The target was a PTS EIIA type-1 domain-containing protein from Enterococcus.

Target sequence: MLFSKKIKYIKAPATGTIIPIEQIPDTVFSAKMMGNGFAIANHNGKVYSPVTGIVQTIFSTKHAIVIKTKNGPDILIHMGIDTVDLNGVPFKLTVKNNQQIKTGDLLAVMDLAKLKEYDKEDMIIVILVDMQEGDILESFKIIEYGENVFRL

Starting minibinder: MEIEEVRKLVGDRENYNEEDLYRIKEYYNMAQYYYKLYKEAKENGDSEEKVEELYEKARDYDKLYRVMLTTEKNGL

Computed backbone of the complex, before any changes:
């Protein structure tokens, strides 16, 4: 009997530039305190699911989403840095708690002009919760959403 | 855990979200609840399927607790 059920790759949640987790300008993220991951910069504000799974929770401030995967790590998608303070103003969610989602489904739209107005970093951060393994395939590459960007 | 214990863990951050503080409390308490059920199921000799299901629920709530606490504590 031979089989593989593990997720091997995490997809890009947005079209933009891949940023290594160590370059995220916040120590909680860059020190991998919640897990390994990466970010996307220079995107257009449309955020797509990097995995297939279930929306396990959406923060009340709408800036972060946790997705439960069946055969891989749980995924935190964090929109911007220090954006909890904006009380959801820049974020329009297109999904609900307990919703089944697939890679490439639209999750949210970020109002980038509003984030700039409030002087907030707008990168999209993907964290593999409690997982330190894995690496991005290529640093600072310009990519399209849905492309493989992180190998477990 | 009670809400005042959550406030102590988050600290004196100026702009934390009260609704999510209650959710942190809920996730911690649900994790503890399912962990208790898991231990009872193991001691009672319940099926491996039931034991594993209860443990997975406890683990899931514990992960949500930790992620949300870290986010609120650090104002992310």
């Amino acid at each position: 009997m031979l089989f593989s059920k593990k997720i091997k790759y995490i997809k890009a949640p947005a079209t933009g530039t891949i940023i290594p987790i160590e370059q995220i300008p916040d120590t909680v993220f860059s020190a991998k305190m919640m897990g390994n991951g990466f970010a996307i910069a220079n995107h257009n504000g449309k955020v797509y699911s990097p995995v297939t799974g279930i929306v396990q929770t959406i923060f009340s401030t709408k800036h972060a989403i946790v997705i439960k995967t069946k055969n891989g790590p749980d995924i935190l998608i964090h929109m911007g840095i220090d954006t909890v303070d904006l009380n959801g103003v820049p974020f329009k969610l297109t999904v609900k708690n307990n919703q089944q989602i697939k890679t490439g489904d639209l999750l949210a739209v970020m109002d980038l002009a509003k984030l700039k107005e409030y002087d907030k970093e707008d990168m999209i951060i993907v964290i593999l919760v409690d997982m330190q393994e894995g690496d991005i395939l290529e640093s600072f590459k310009i990519i399209e959403y849905g492309e493989n960007v992180f190998r477990l | 855990m009670e809400i005042e214990e959550v406030r102590k863990l988050v600290g004196d951050r100026e702009n934390y979200n009260e609704e999510d503080l209650y959710r942190i409390k809920e996730y911690y308490n649900m994790a503890q609840y399912y962990y208790k059920l898991y231990k009872e199921a193991k001691e009672n000799g319940d099926s491996e399927e039931k034991v594993e299901e209860l443990y997975e629920k406890a683990r899931d709530y514990d992960k949500l607790y930790r992620v949300m606490l870290t986010t609120e504590k650090n104002g992310l």

All structures and effects on binding here came from a prediction model, and are presumably reasonable guesses rather than measurements.

The first mutant, Asn74Phe+Leu76Tyr, altered the binder's C-terminal end. Asn74 had rested on the target's Val28, while Leu76 had lain against target Val28, Phe29 and His78, its backbone hydrogen bonded to His78, Asp82 and Thr83. The mutant ranked far worse than the start, which remained the working design. No reliable binding pose emerged, so crowding by the two rings was only a possible explanation.

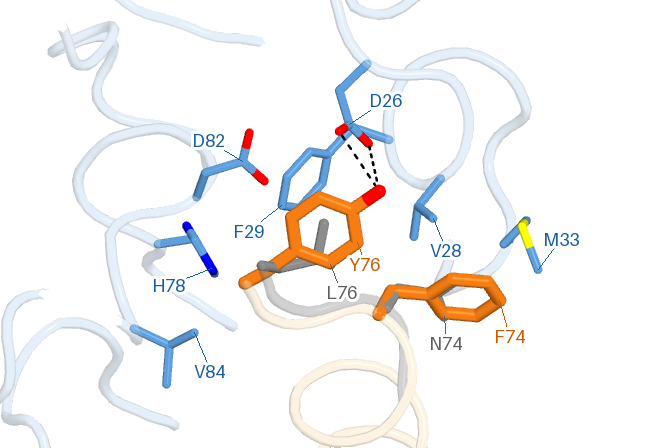
Asn74Phe+Leu76Tyr near target Val28, Phe29 and His78, with old side chains in gray, new ones in orange and target residues in blue. Each close-up shows one of several predicted models, with close polar atoms joined by dashes; only those that persist from model to model count as bonds in the text.

Arg23Glu+Leu76Phe changed the same terminal leucine and an arginine in helix 2 that had hydrogen bonded to target Thr57 and the backbone of Ile58. Predicted binding was greatly reduced, again without a dependable pose. Glutamate cannot donate hydrogen bonds as arginine does, which may have contributed.

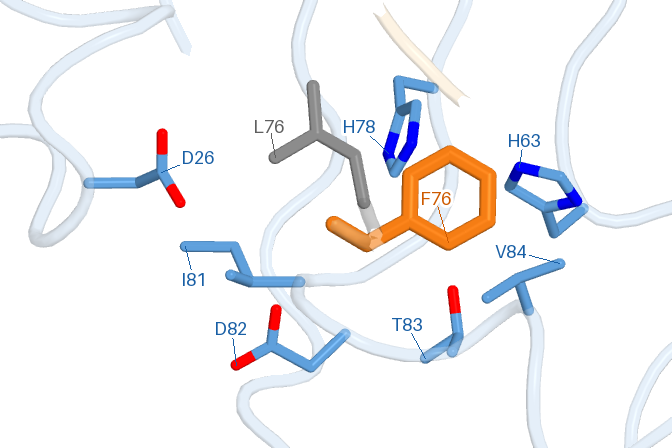
Leu76Phe near target His78, Asp82 and Thr83.

In Arg59Lys+Leu76Phe, the leucine on target Val28 and Phe29 was replaced along with a helix 3 arginine that had no lasting contact. This mutant ranked worse. The phenylalanine reached target Met34, and one of its backbone hydrogen bonds moved from Asp82 to Val84, suggesting that the ring shifted the binder's tail.

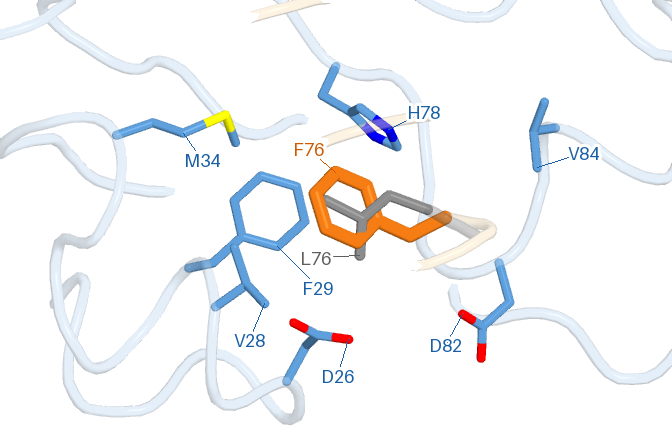
Leu76Phe among target Val28, Phe29, Met34 and His78.

Arg23Lys+Lys63Leu replaced the arginine bonded to target Thr57 and Ile58, and a helix 3 lysine that had grazed target Asp74 and Asp130. Predicted affinity was far lower, and the binder could not be placed with confidence. Removing a positive charge near two aspartates might have been costly, though neither replacement was tested alone.

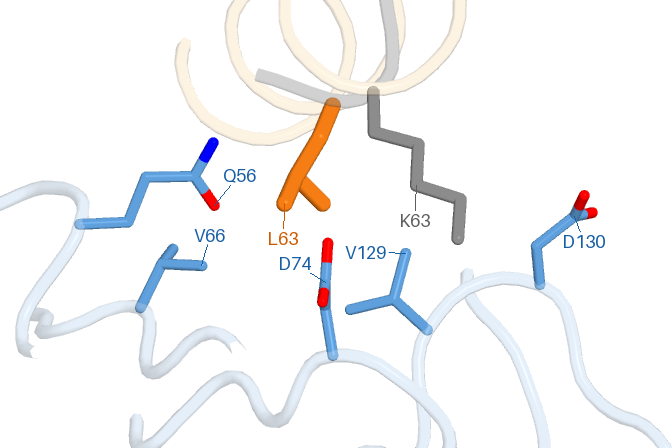
Lys63Leu near target Asp74, Val129 and Asp130.

Arg66Ile+Leu76Met changed the terminal leucine and a helix 3 arginine that had formed a salt bridge with target Asp130. Predicted binding was reduced. Ile66 found no steady partner, Met76 packed against target Met34 in place of His78, and binder Asn17 left target Thr61. The lost salt bridge was a likely cause, since isoleucine offers nothing to a carboxylate.

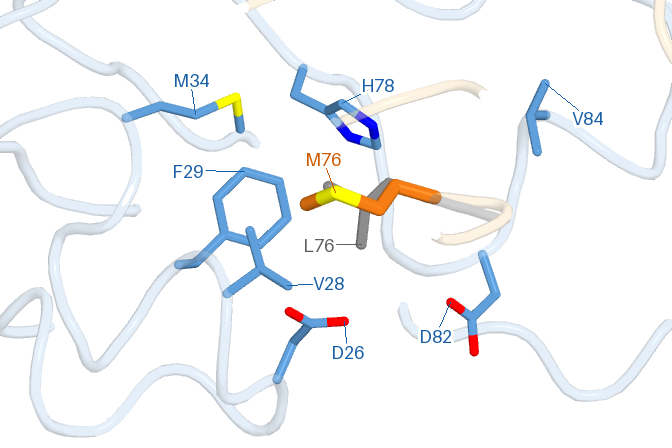
Leu76Met beside target Val28, Phe29 and Met34.

Next came Asn15Ser+Arg23Lys. Asn15, in a binder loop, had leaned on target Asp85, and Arg23 had bonded to target Thr57 and Ile58. Predicted binding was essentially unchanged, and the mutant was not kept. Ser15 made no lasting contact, while Lys23 held the Ile58 backbone but not Thr57. Apparently the lost contacts were dispensable, and the tolerance of lysine here cast suspicion on Lys63Leu in the earlier pair.

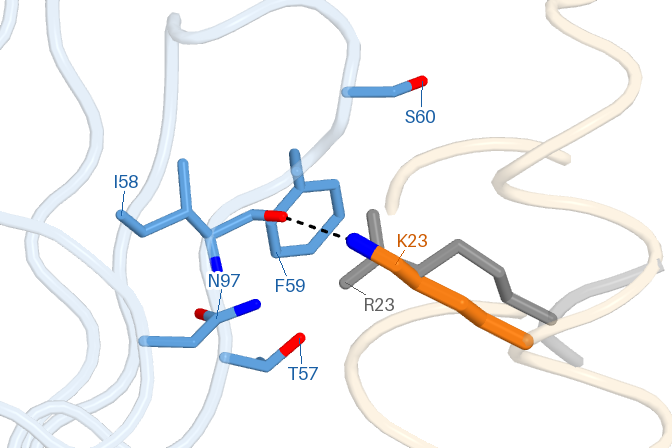
Arg23Lys near target Thr57, Ile58 and Ser60.

Asn17Met+Gly75Lys involved two loop residues. Asn17 had hydrogen bonded to target Ser60 and touched Thr61, whereas Gly75 had only brushed target Asp82 and Val84. The mutant ranked about the same and was set aside. Met17 kept the Thr61 contact without the hydrogen bond, and Lys75 stayed at the fringe, so neither original residue seemed essential.

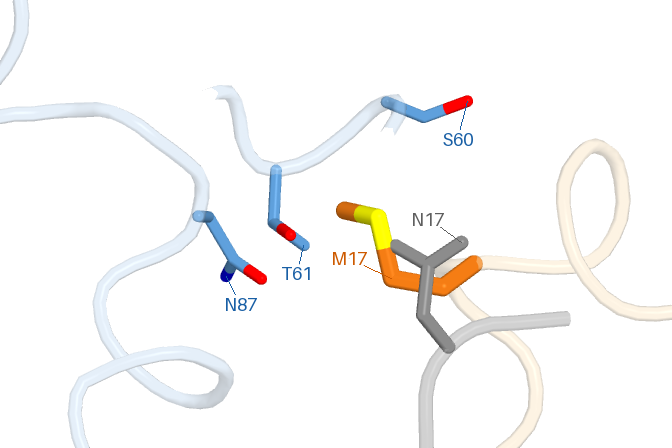
Asn17Met beside target Ser60, Thr61 and Asn87.

Arg23Lys+Thr71Ile paired the replacement opposite target Thr57 and Ile58 with one in helix 3, where threonine had touched only target Phe59. Predicted binding was improved, and this became the working design. Ile71 nestled among the target's Met34, Phe59, Leu76 and His78. Binder Lys23 and Glu19 gained hydrogen bonds to target Ser60 as Asn17 lost its own, and the binder's Leu76 drew away from target His78. Because Arg23Lys had been part of a neutral pair, the gain probably owed more to isoleucine, which filled a largely hydrophobic patch better than the smaller, polar threonine.

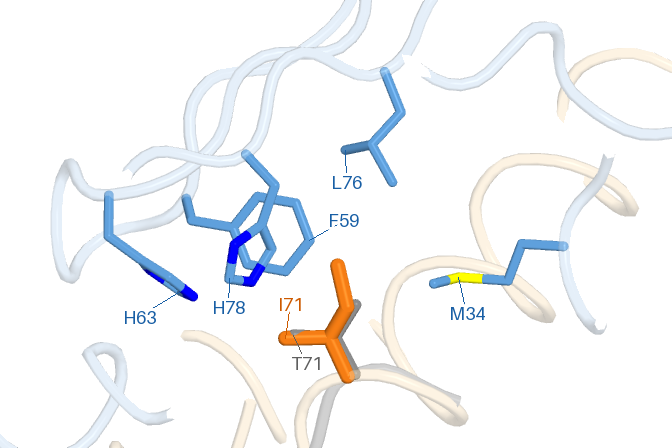
Thr71Ile among target Met34, Phe59, Leu76 and His78.

On that background, Leu64Asp+Leu76Phe replaced a helix 3 leucine lying on target Gln56, Thr57 and Val66, and the terminal one on target Val28 and Phe29. It ranked far worse. Asp64 hydrogen bonded to Gln56 and paired with target Lys68, but sat near the like charge of Asp74, while Phe76 added contacts with target Asp26, His78 and Val84. The new polar bonds probably could not repay the lost hydrophobic packing, although Phe76 may have shared the blame.

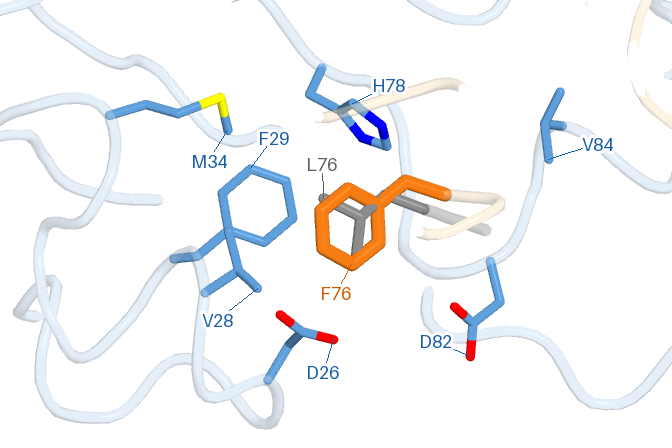
Leu76Phe near target Asp26, Val28, Phe29 and His78.

Asp20Glu+Leu76Met again changed the terminal leucine, and lengthened a helix 2 aspartate that had touched target Phe59 and hydrogen bonded to the side chain and backbone of Ser60. Predicted affinity stayed about level, so the working design stood. Glu20 preserved those contacts, and Met76 added target Met34 and a backbone bond to His78. Both positions seemed to accept similar chemistry, which pointed to Arg66Ile as the trouble in the earlier methionine mutant.

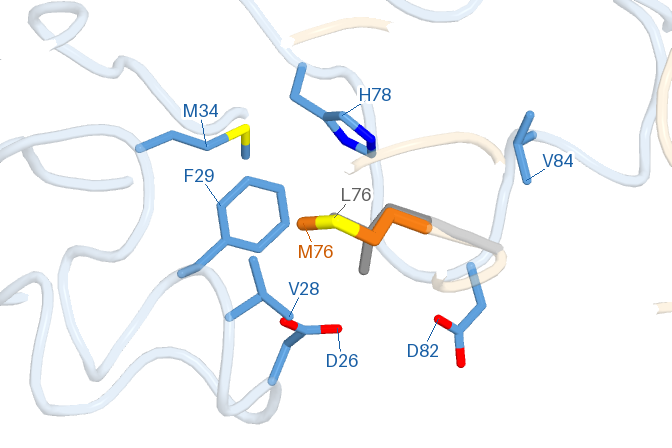
Leu76Met with target Val28, Phe29, Met34 and His78.

Glu52Asp+Glu72Tyr changed two glutamates in helix 3. Glu52 had no steady partner, and Glu72 had just reached target Val84. Predicted affinity was higher, and both replacements entered the working design. Tyr72 lay against target Phe59 and Val84, and binder Asn17 gained a hydrogen bond to target Asn87. With Asp52 still out of contact, the likelier contributor was the tyrosine ring, which extended the hydrophobic surface beside Ile71.

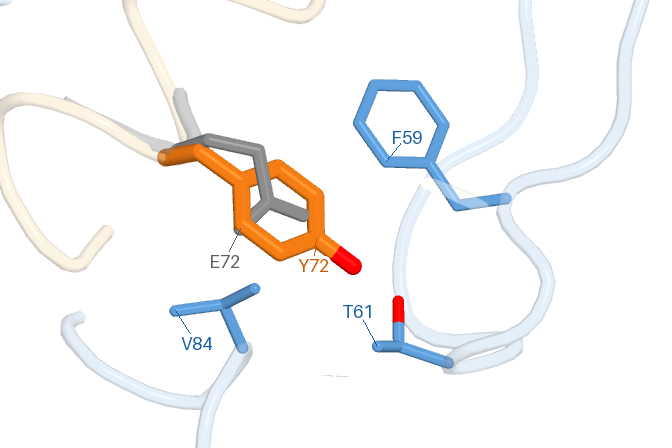
Glu72Tyr beside target Phe59, Thr61 and Val84.

Leu64Thr+Asn74Ser shortened the leucine on target Gln56, Thr57 and Val66 and the asparagine on target Val28. Predicted binding was sharply reduced. Thr64 made only a hydrogen bond to Gln56, Ser74 scarcely reached Val28, and binder Arg66 lost its salt bridge to target Asp130. As with aspartate, a polar residue at position 64 seemed a poor substitute for leucine, though the serine could also have mattered.

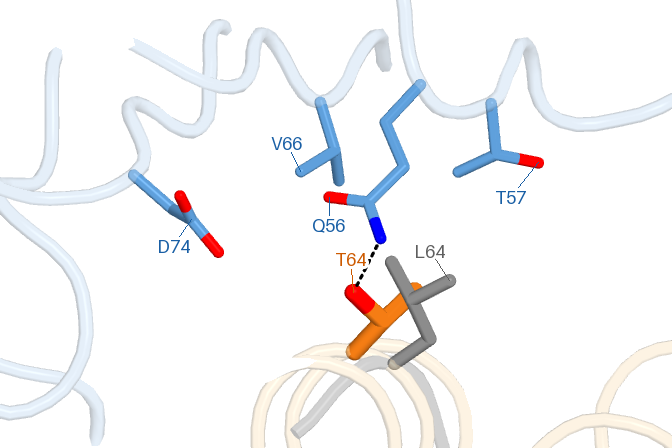
Leu64Thr near target Gln56, Thr57 and Val66.

In Glu2Asp+Lys23Leu, the loop glutamate had made no stable contact, while the lysine had hydrogen bonded to target Ser60 and the Ile58 backbone. The pair ranked worse. Asp2 remained unengaged, Leu23 merely skimmed target Thr57, and binder Asn17 and Glu19 lost their hydrogen bonds. Position 23 appeared to need a hydrogen bond donor, which arginine and lysine supplied but leucine and glutamate did not.

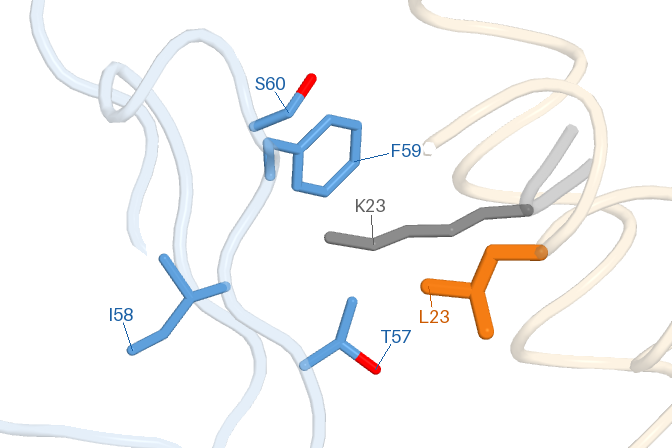
Lys23Leu opposite target Thr57, Ile58 and Ser60.

Asn15Met+Ile71Thr replaced an asparagine loosely touching target Asp85 and Asn87, and the isoleucine set among target Met34, Phe59, Leu76, His78 and Val84. Predicted affinity was lower. Met15 had no steady partner, and Thr71 retained only Phe59. Despite some new packing elsewhere, binder Glu19 and Lys23 lost their bonds to target Ser60. This reversal supported the inference that isoleucine had driven the earlier gain.

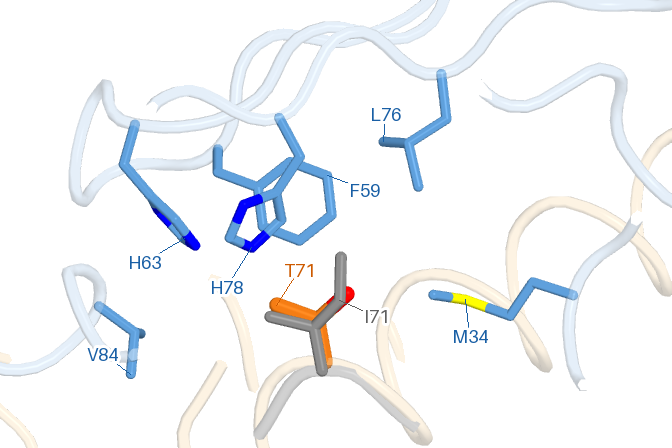
Ile71Thr among target Met34, Phe59, Leu76, His78 and Val84.

Glu19Arg+Asp60Arg reversed two binder charges. Glu19 in helix 2 had hydrogen bonded to target Ser60, and Asp60 in helix 3 had paired with target Lys68 while lying near Asp74. Predicted binding was reduced. Arg19 hardly touched Ser60, and binder Lys23 let go of target Ile58. Arg60 bonded to target Asp74 and Gln56 but now lay close to the positive Lys68. It thus exchanged one repulsion for another, and its new bonds may not have offset the losses along helix 2.

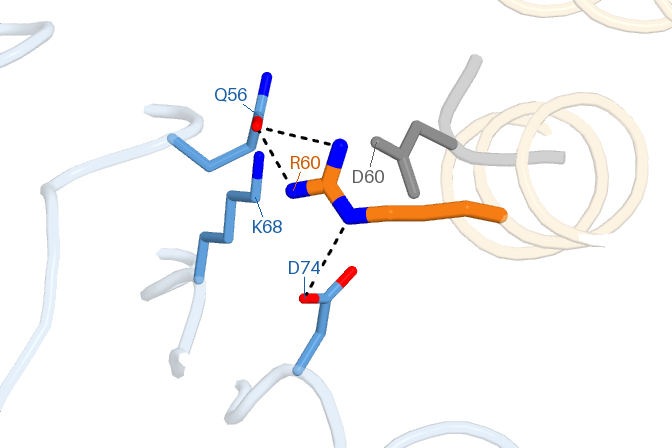
Asp60Arg near target Gln56, Lys68 and Asp74.

Asn17Asp+Asp60Glu lengthened that same partner of target Lys68 and put a charge on the asparagine that had touched target Ser60 and Thr61 and bonded to Asn87. The mutant ranked worse. Glu60 kept the salt bridge, while Asp17 bonded only to target Ser60, to which binder Glu19 and Lys23 lost their hydrogen bonds. An extra carboxylate beside the binder's acidic Glu19 and Asp20 may have unsettled this network.

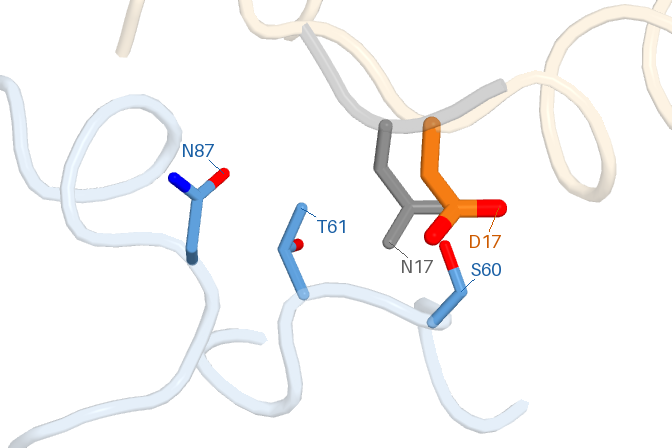
Asn17Asp beside target Ser60, Thr61 and Asn87.

Asn15Arg+Val67Trp enlarged the loop asparagine near target Asp85 and Asn87, and a helix 3 valine seated on the target's Leu76 and Val129. Predicted affinity was much lower. Arg15 gained a salt bridge with Asp85, but Trp67 lay on target Val66, Asp74 and Val129, away from Leu76, and binder Glu19 and Lys23 again lost their bonds to target Ser60. The indole was probably too bulky for the valine's place.

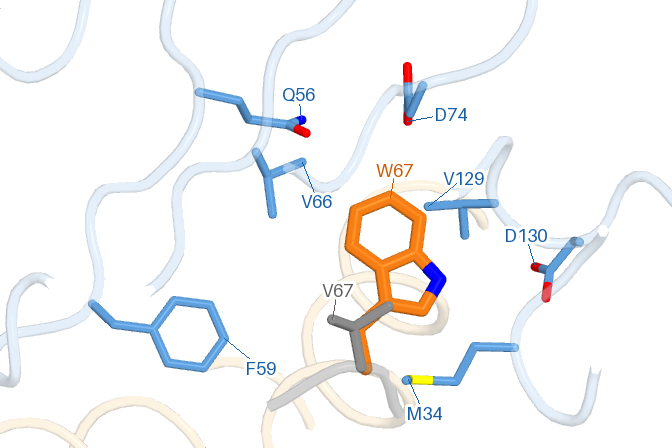
Val67Trp near target Val66, Asp74 and Val129.

The best design overall carried Arg23Lys+Glu52Asp+Thr71Ile+Glu72Tyr. It ranked far better than the start, and its interface was predicted with confidence.

Final sequence: MEIEEVRKLVGDRENYNEEDLYKIKEYYNMAQYYYKLYKEAKENGDSEEKVDELYEKARDYDKLYRVMLTIYKNGL

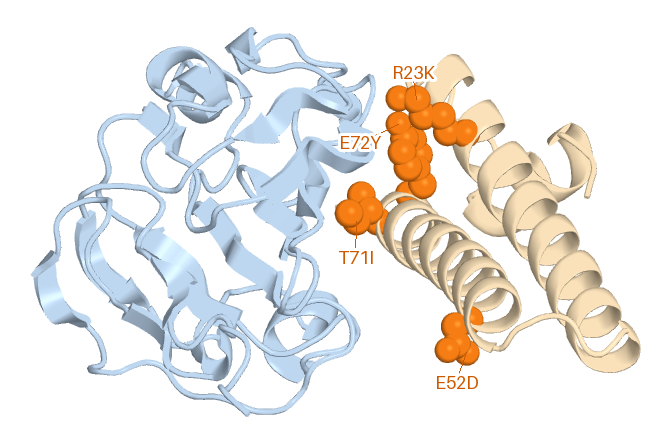
The final complex, with the target in pale blue, the binder in pale orange and side chains that differ from the start as orange spheres.

For this target, the predictions favored a hydrophobic face on binder helix 3: leucine at 64 against target Val66, a compact valine at 67 against target Leu76 and Val129, and Met68, Ile71 and Tyr72 around target Phe59. At the binder's terminal position 76, they favored leucine or methionine on target Val28 and Phe29, with the backbone bonded to Asp82 and Thr83.

Around that core, they favored matched polar groups: lysine or arginine at binder position 23 for the target's Ile58 backbone, acidic residues at 19 and 20 for target Ser60, and salt bridges from binder Asp60, Lys63 and Arg66 to target Lys68, Asp74 and Asp130, respectively. With the caution that replacements always came in pairs, the predictions argued against polar residues at binder positions 64 and 71, a bulky ring at 67, aromatics at 76, an added acid at 17, and removing or reversing the charges that engaged the target.